Student: The binder covers a strand, its preceding loop and the edge of a helix on a Micromonospora DUF6205 family protein.

Target: MGYDTRVTGAILISPPIPYAVLAGSRFLGWPYRRFVDKDCVLRVVEQVPEGGDGSLVRRVADAIVPAVQGPYSAHRLVDDVQDVLRIYGAERTFTGRLTCLGEEAGDIWRLEIHEGQAVRVEPRLVWPDGTEGLTP

Starting binder: SKAARIKAMEAIHAEEQAWLVKNGGEASDLELSITEDGDDVKFVYLLDNEKHLKKLNKRVKRKVKKVQ

Co-folded model of the target and the binder:
């Protein structure tokens, strides 16, 4: 019905955010929140503490990932990632990118992190003869 | 036995929850996840308390070794 985008990839968070910091966060996905109203979520994983044997783990968010596996509107994706950076970004490094494929030919873009900011970047399509774009 | 191991892990869970409360944490900071894998049982203690992480990691590691 609406315009859909398939979003792939992950933006890695270093150091990861302890789950204790994330309690009640609107950027938590299933199973920590029943419904997600954001276009990205924090990927929560179990981490073995230093010196541990795996008997005890802690939960951390190690990445920003698309809210949906598969196509969705994603119209607020850049804004929502920027909010994650604003809320949780102090003393942390964000690396990687999200790759976005829209329904229309040539609707290809990335969400990249430039100087702590979420930025939409578009590729240049160049033919072997040097011409650009989908038109002659 | 599987039942005996589960009982032992639940006892450790209750002991460490009590330790957390006595030391300024909350019992809900420590969860026990038990998953059956055929005839085997896998268990993991999940701690969402950074202040007590090092001490609980050491305590749980020691206590789990005694059960095995």
């Amino acid at each position: 019905m609406g315009y859909d985008t398939r979003v792939t990839g992950a933006i890695l968070i270093s150091p990861p955010i302890p789950y204790a910091v994330l309690a009640g966060s609107r950027f938590l996905g299933w199973p920590y929140r029943r419904f997600v109203d954001k276009d990205c979520v924090l990927r929560v994983v179990e981490q073995v503490p230093e010196g541990g044997d795996g008997s005890l783990v802690r939960r951390v968010a190690d990445a920003i990932v698309p809210a949906v596996q598969g196509p969705y509107s994603a119209h607020r994706l850049v804004d929502d990632v920027q909010d994650v950076l604003r809320i949780y970004g102090a003393e942390r490094t964000f690396t990687g990118r999200l790759t976005c494929l829209g329904e229309e030919a040539g609707d290809i873009w990335r969400l990249e992190i430039h100087e702590g900011q979420a930025v939409r970047v578009e590729p240049r399509l160049v033919w072997p003869d040097g011409t650009e774009g989908l038109t002659p | 036995s599987k039942a005996a191991r589960i009982k032992a892990m639940e006892a450790i869970h209750a002991e460490e929850q009590a330790w957390l409360v006595k030391n300024g944490g909350e019992a809900s900071d420590l969860e026990l996840s038990i998953t059956e894998d055929g005839d085997d049982v896998k268990f993991v203690y999940l701690l969402d308390n950074e202040k007590h992480l090092k001490k609980l990691n050491k305590r749980v590691k020691r206590k789990v070794k005694k059960v095995q």

What holds them together?

Tutor: Binder Tyr45 and Leu47 pair backbones with target Ser55 and Val57. The binder's second helix lies along the target loop, and binder Asp48 and Glu50 form salt bridges with target Arg59 and Arg58, respectively. All structures and outcomes here are model predictions, untested by experiment.

Student: Binder Glu31, in the first strand, has no steady target contact. Would E31M be predicted to bind less well?

Tutor: No, about as well. Methionine only grazes target Arg59, apparently adding little. The starting design remains the incumbent, our best so far.

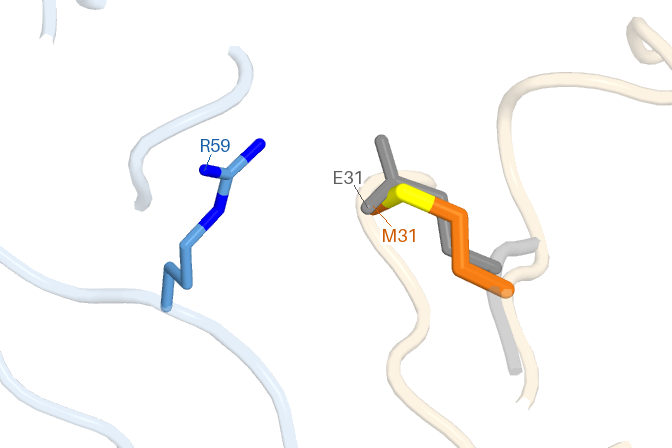
E31M beside target Arg59, with the old side chain gray, the new orange and target residues blue. Each close-up shows one of several predicted models, with close polar atoms joined by dashes; the text goes by what most predictions agree on, which may be fewer bonds.

Student: Binder Asn49 has no steady contact, while Lys61 hydrogen-bonds to target Gly51's backbone and rests on Asp53. With N49D and K61N, would the modelled hold be firmer?

Tutor: Yes, firmer, and both carry forward. Binder Asn61 hydrogen-bonds to target Asp53, including its backbone, and Ser55. Its short amide may suit this polar loop, but the noncontacting Asp49 could also contribute.

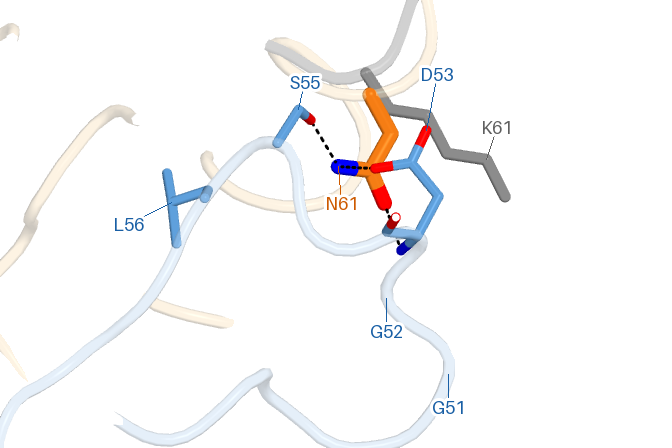
K61N near target Gly51, Asp53 and Ser55.

Student: Binder Val44 packs against target Val57; binder Asp48 touches target Tyr19 and binds Arg59 through its charge and backbone. Is the predicted effect of V44D with D48Y positive, negative or null?

Tutor: Strongly negative. No reliable pose emerges. Putting charge against a valine and removing a salt bridge could each hurt.

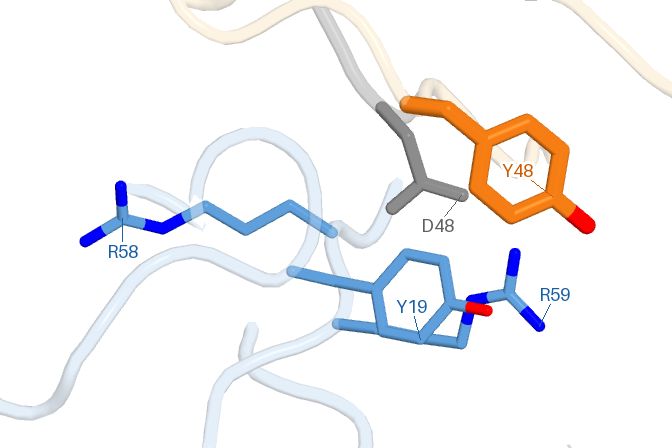
D48Y on the incumbent's pose, near target Tyr19 and Arg59.

Student: Binder Leu56, in the second helix, just brushes the target's own Leu56. Evaluate L56M: predicted better, worse or equivalent?

Tutor: Equivalent. Flexible methionine packs against that leucine, but the closer contact earns no clear gain, so the incumbent stays.

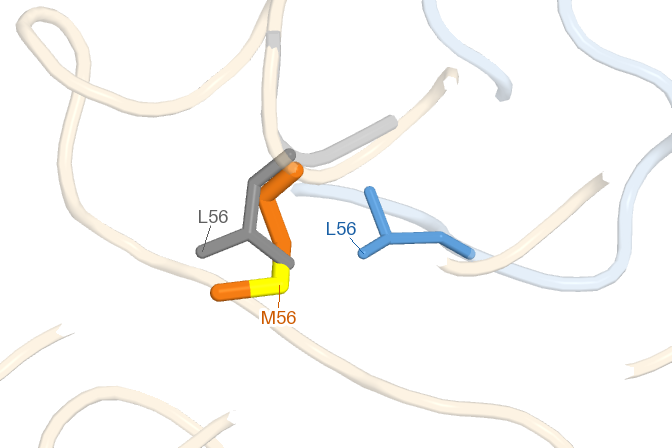
L56M beside target Leu56.

Student: Binder Leu46 lies against target Val57, Arg58 and Arg59; binder Leu47 touches target Leu56 and pairs with Val57. How does L46D with L47M alter the modelled interaction?

Tutor: It is diminished. The pose shifts, and binder Asp46 takes over Asp48's salt bridge to target Arg59, while Met47 bonds to target Arg58 through backbone. Binder Tyr45 loses target Ser55 and Leu56, perhaps outweighing the gains.

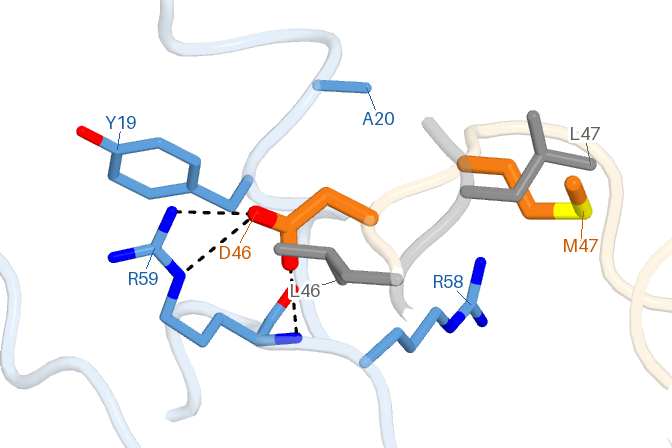
L46D and L47M near target Tyr19, Arg58 and Arg59.

Student: Besides Leu47's contacts, binder Asn57 rests on target Pro49 and Leu56. What is the predicted verdict on L47F with N57F: help, hindrance or neither?

Tutor: A major hindrance. Binder Phe47 keeps the backbone pairing but loses target Leu56. Binder Phe57 reaches target Gly51 and Gly52, possibly crowding the loop, as binder Asn61 loses its bonds to target Asp53.

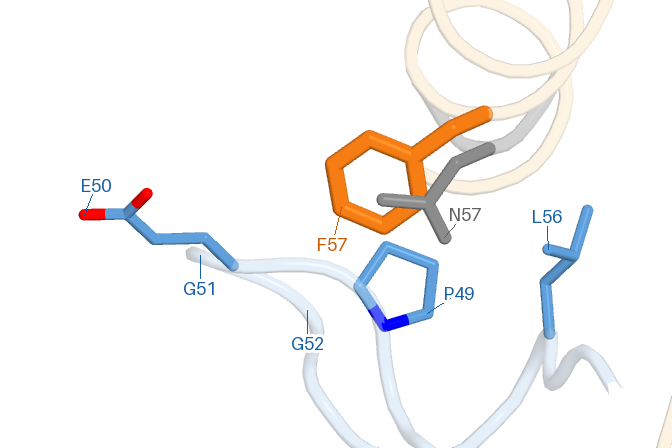
N57F near target Pro49, Gly51, Gly52 and Leu56.

Student: Binder Val64 packs against target Ser55. Would V64S be expected to bind less well?

Tutor: Yes, less well. Serine hardly reaches Ser55, and binder Asn61 loses a bond to target Asp53. Valine probably helps seat the helix.

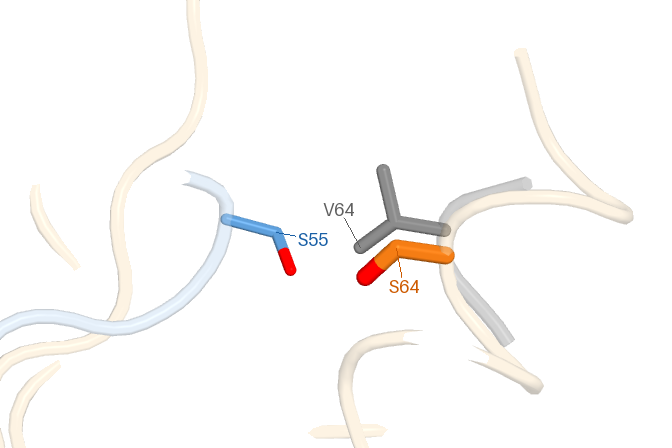
V64S beside target Ser55.

Student: Binder Val44 meets target Val57, and binder Asn57 meets target Pro49 and Leu56. Would V44A with N57K give a firmer predicted hold?

Tutor: No, a much looser one. Binder Ala44 loses target Val57. Binder Lys57 bonds to target Glu50's backbone but leaves Leu56, and binder Asn61's bonds to target Asp53 vanish. Lost nonpolar packing at either site may matter.

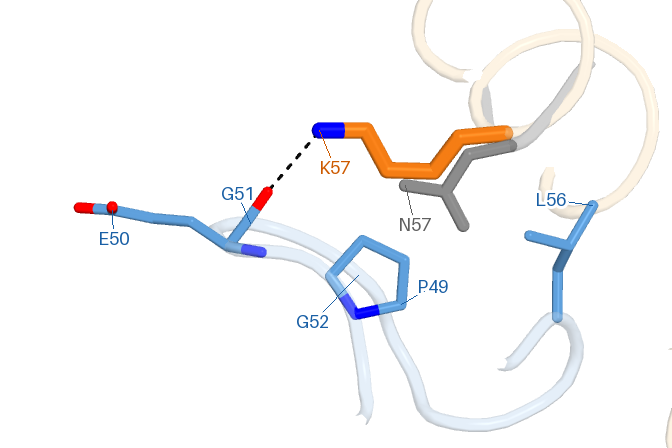
N57K near target Pro49, Glu50 and Leu56.

Student: Binder Glu50 touches target Pro18 and salt-bridges to Arg58; binder Asn61 bonds to target Asp53 and Ser55. Is the computed effect of E50P with N61K positive, negative or null?

Tutor: About null, so neither is kept. Binder Pro50 skims target Ala20, and Lys61 regains target Gly51's backbone. Neither that salt bridge nor Asn61 seems indispensable, though the mutations might offset each other.

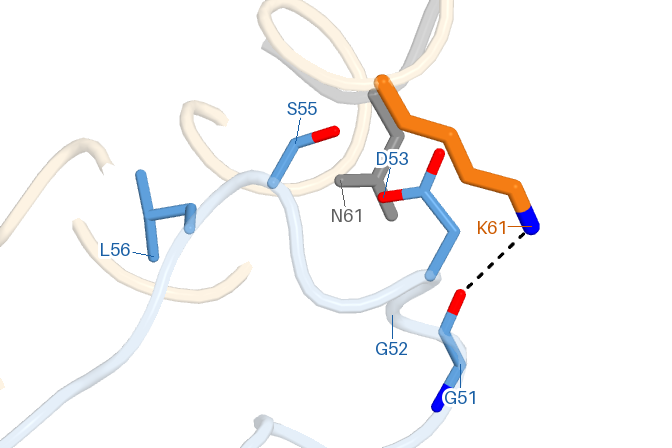
N61K near target Gly51, Asp53 and Ser55.

Student: Binder Tyr45 pairs with target Ser55 and Val57 and covers Leu56, while binder Asn61 bonds to the loop. Evaluate Y45I with N61Y in the model.

Tutor: A far worse binder. Isoleucine keeps those contacts, but binder Tyr61 merely leans on target Asp53. Losing the loop hydrogen bonds is a plausible cause, though the smaller Ile45 may share responsibility.

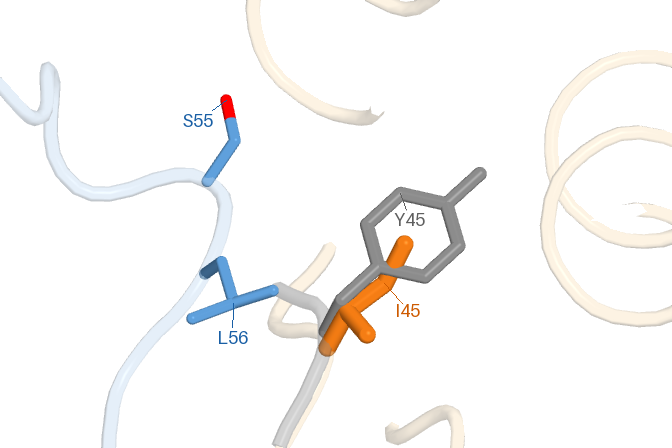
Y45I beside target Ser55 and Leu56.

Student: Binder Leu46 lies along target Val57 to Arg59, and binder Glu50 meets target Pro18 and Arg58. How does L46N with E50M alter the predicted interaction?

Tutor: It is greatly diminished, with no dependable pose. Since position 50 tolerated proline, suspicion falls on losing leucine's nonpolar bulk, but neither mutation is isolated.

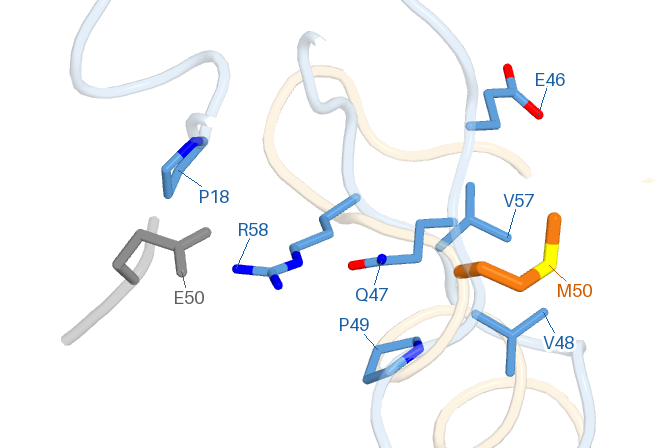
E50M on the incumbent's pose, near target Pro18 and Arg58.

Student: Back to binder Val64, against target Ser55. Is V64L a predicted help, hindrance or neither?

Tutor: A hindrance. Leucine scarcely touches Ser55, and binder Asn61 loses target Asp53. With smaller and larger replacements both worse, valine's compact shape seems to matter.

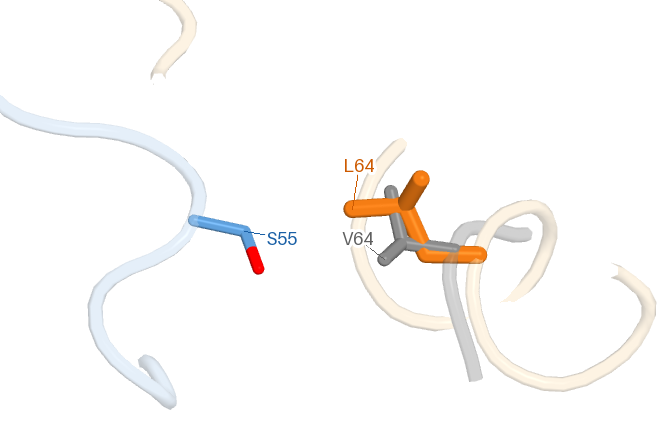
V64L beside target Ser55.

Student: Binder Leu47 pairs with target Val57 and covers target Leu56, which binder Leu56 brushes. Would L47R with L56Y bind less well in the model?

Tutor: Yes, far less well, and no pose is trustworthy. A charge and a bulky ring may be hard to accommodate around the target's leucine.

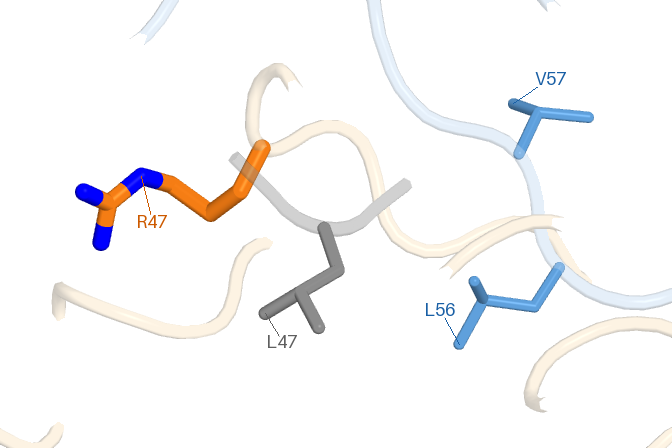
L47R on the incumbent's pose, near target Leu56 and Val57.

Student: Binder Asp48 touches target Tyr19 and bonds to Arg59. Would D48V alone give a firmer predicted hold?

Tutor: No, a far weaker one. The pose shifts, valine only grazes target Gln69, and binder contacts with target Arg58, Leu56 and Asp53 are lost. The aspartate probably anchors this arrangement.

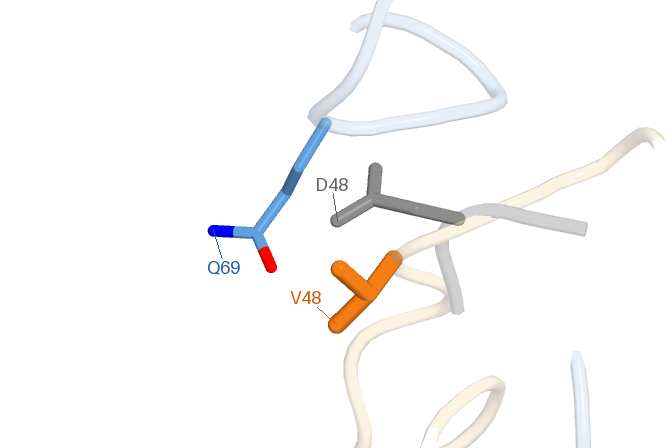
D48V near target Gln69.

Student: Binder Val44 sits on target Val57, and binder Asn61 bonds to target Asp53 and Ser55. Is V44N with N61H predicted to be positive, negative or null?

Tutor: Negative. Binder Asn44 makes only glancing contacts, and His61 keeps a bond to target Asp53 but loses Ser55. Both sites seem to fit less snugly.

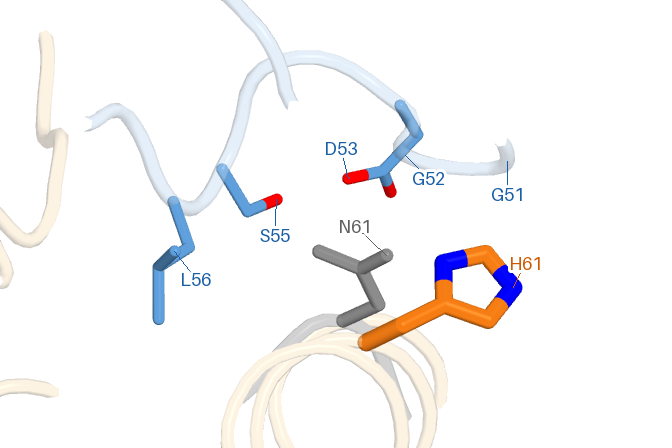
N61H near target Asp53 and Ser55.

Student: Binder Tyr45 pairs with the target strand and covers target Leu56. Evaluate Y45N alone: predicted better, worse or equivalent?

Tutor: Far worse. The binder docks differently, with asparagine just brushing target Val57. Backbone pairing evidently depends on the side chain, and a small polar one may support the strand poorly.

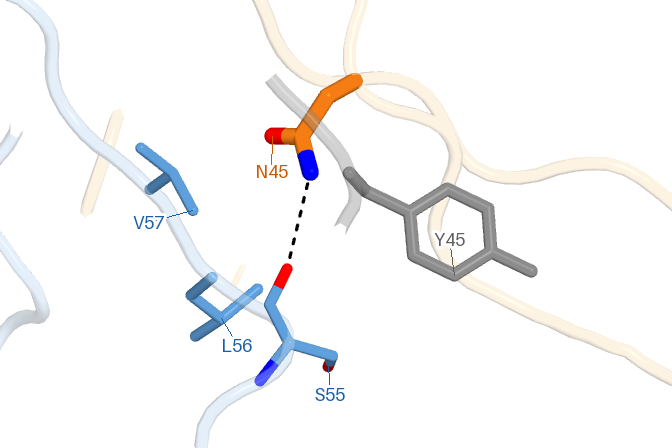
Y45N near target Ser55, Leu56 and Val57.

Student: Binder Asn57 rests on target Pro49 and Leu56, and binder Val64 on target Ser55. How does N57L with V64S alter the modelled interaction?

Tutor: It is diminished. Binder Leu57 keeps both contacts and adds target Gly52, but Ser64 hardly reaches its partner, and binder Asn61 loses its bonds to target Asp53. V64S alone was also worse, so leucine offers no evident rescue.

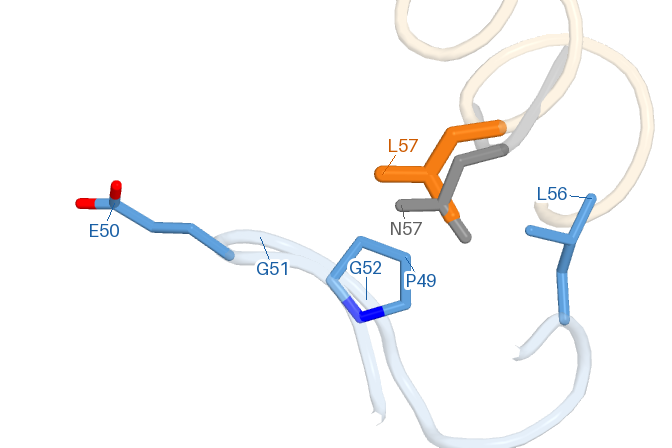
N57L near target Pro49, Gly52 and Leu56.

Student: Binder Thr35, in a loop, has no steady target contact. What is the predicted verdict on T35D?

Tutor: A help, and it joins the incumbent. Asp35 has no steady contact either, but the pose shifts: binder Phe43 replaces Tyr45 opposite target Ser55, and binder Glu31 and Lys42 salt-bridge to target Arg59 and Glu46, respectively. Those bridges may explain the gain; the contacts don't reveal why the shift occurs.

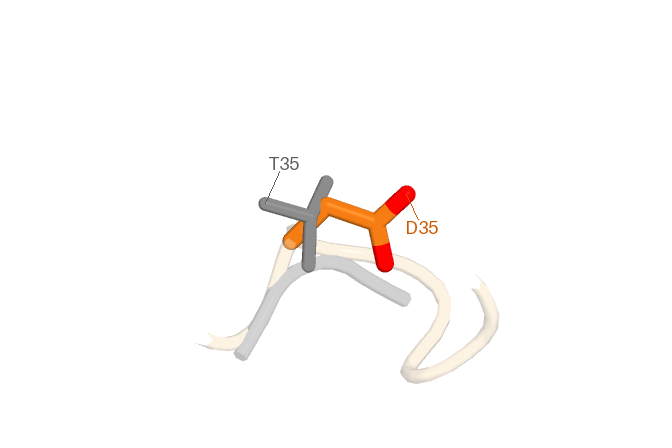
T35D, with no target residue close enough to draw.

Student: Binder Phe43 now pairs with target Ser55 and Val57 and covers Leu56; binder Leu53 packs against target Pro49 and Arg58. Would F43N with L53Y be predicted to bind less well?

Tutor: Yes, far less well, with no credible pose. Removing the ring over target Leu56 echoes Y45N, though tyrosine might also crowd the helix contact.

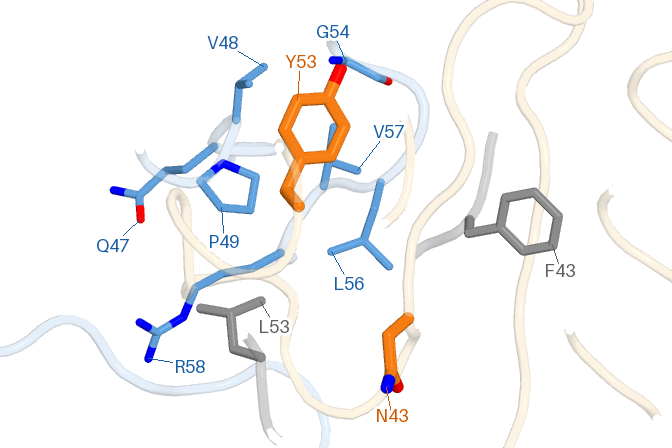
F43N and L53Y on the incumbent's pose, near target Pro49, Leu56 and Arg58.

Student: Which design is best overall?

Tutor: The one carrying T35D, N49D and K61N, predicted to bind far better than the start, with a confidently modelled interface.

Final binder: SKAARIKAMEAIHAEEQAWLVKNGGEASDLELSIDEDGDDVKFVYLLDDEKHLKKLNKRVNRKVKKVQ

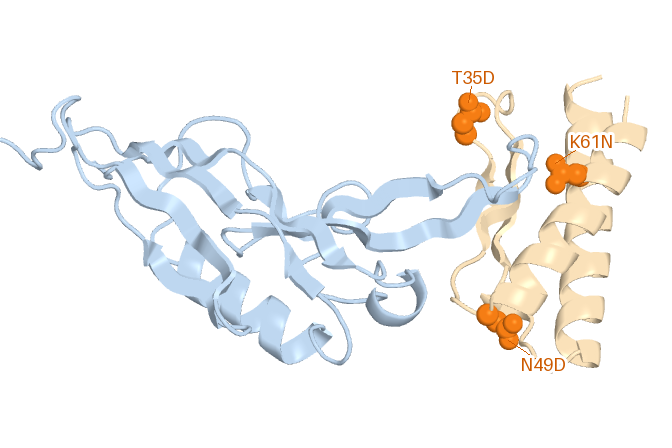
The final complex, target pale blue and binder pale orange, with side chains changed from the start as orange spheres.

Student: What does this target want from a binder?

Tutor: The predictions favor a strand paired with target Ser55, Val57 and Arg59, here through binder Phe43 and Tyr45, with an aromatic ring over target Leu56 and nonpolar Val44 and Leu46 alongside. They favor complementary charges: binder Glu31 facing target Arg59, Lys42 facing Glu46 and, less critically, Glu50 facing Arg58. Binder Asp48 mattered before the shift, but now rests on target Pro18.

Along the target loop, they favor binder Leu53 and Asn57 against target Pro49, a hydrogen-bond donor such as asparagine at binder position 61, and compact valine at 64. Avoid small polar replacements on the pairing strand and bulky rings against the loop, remembering that much of this evidence comes from paired mutations in the earlier pose.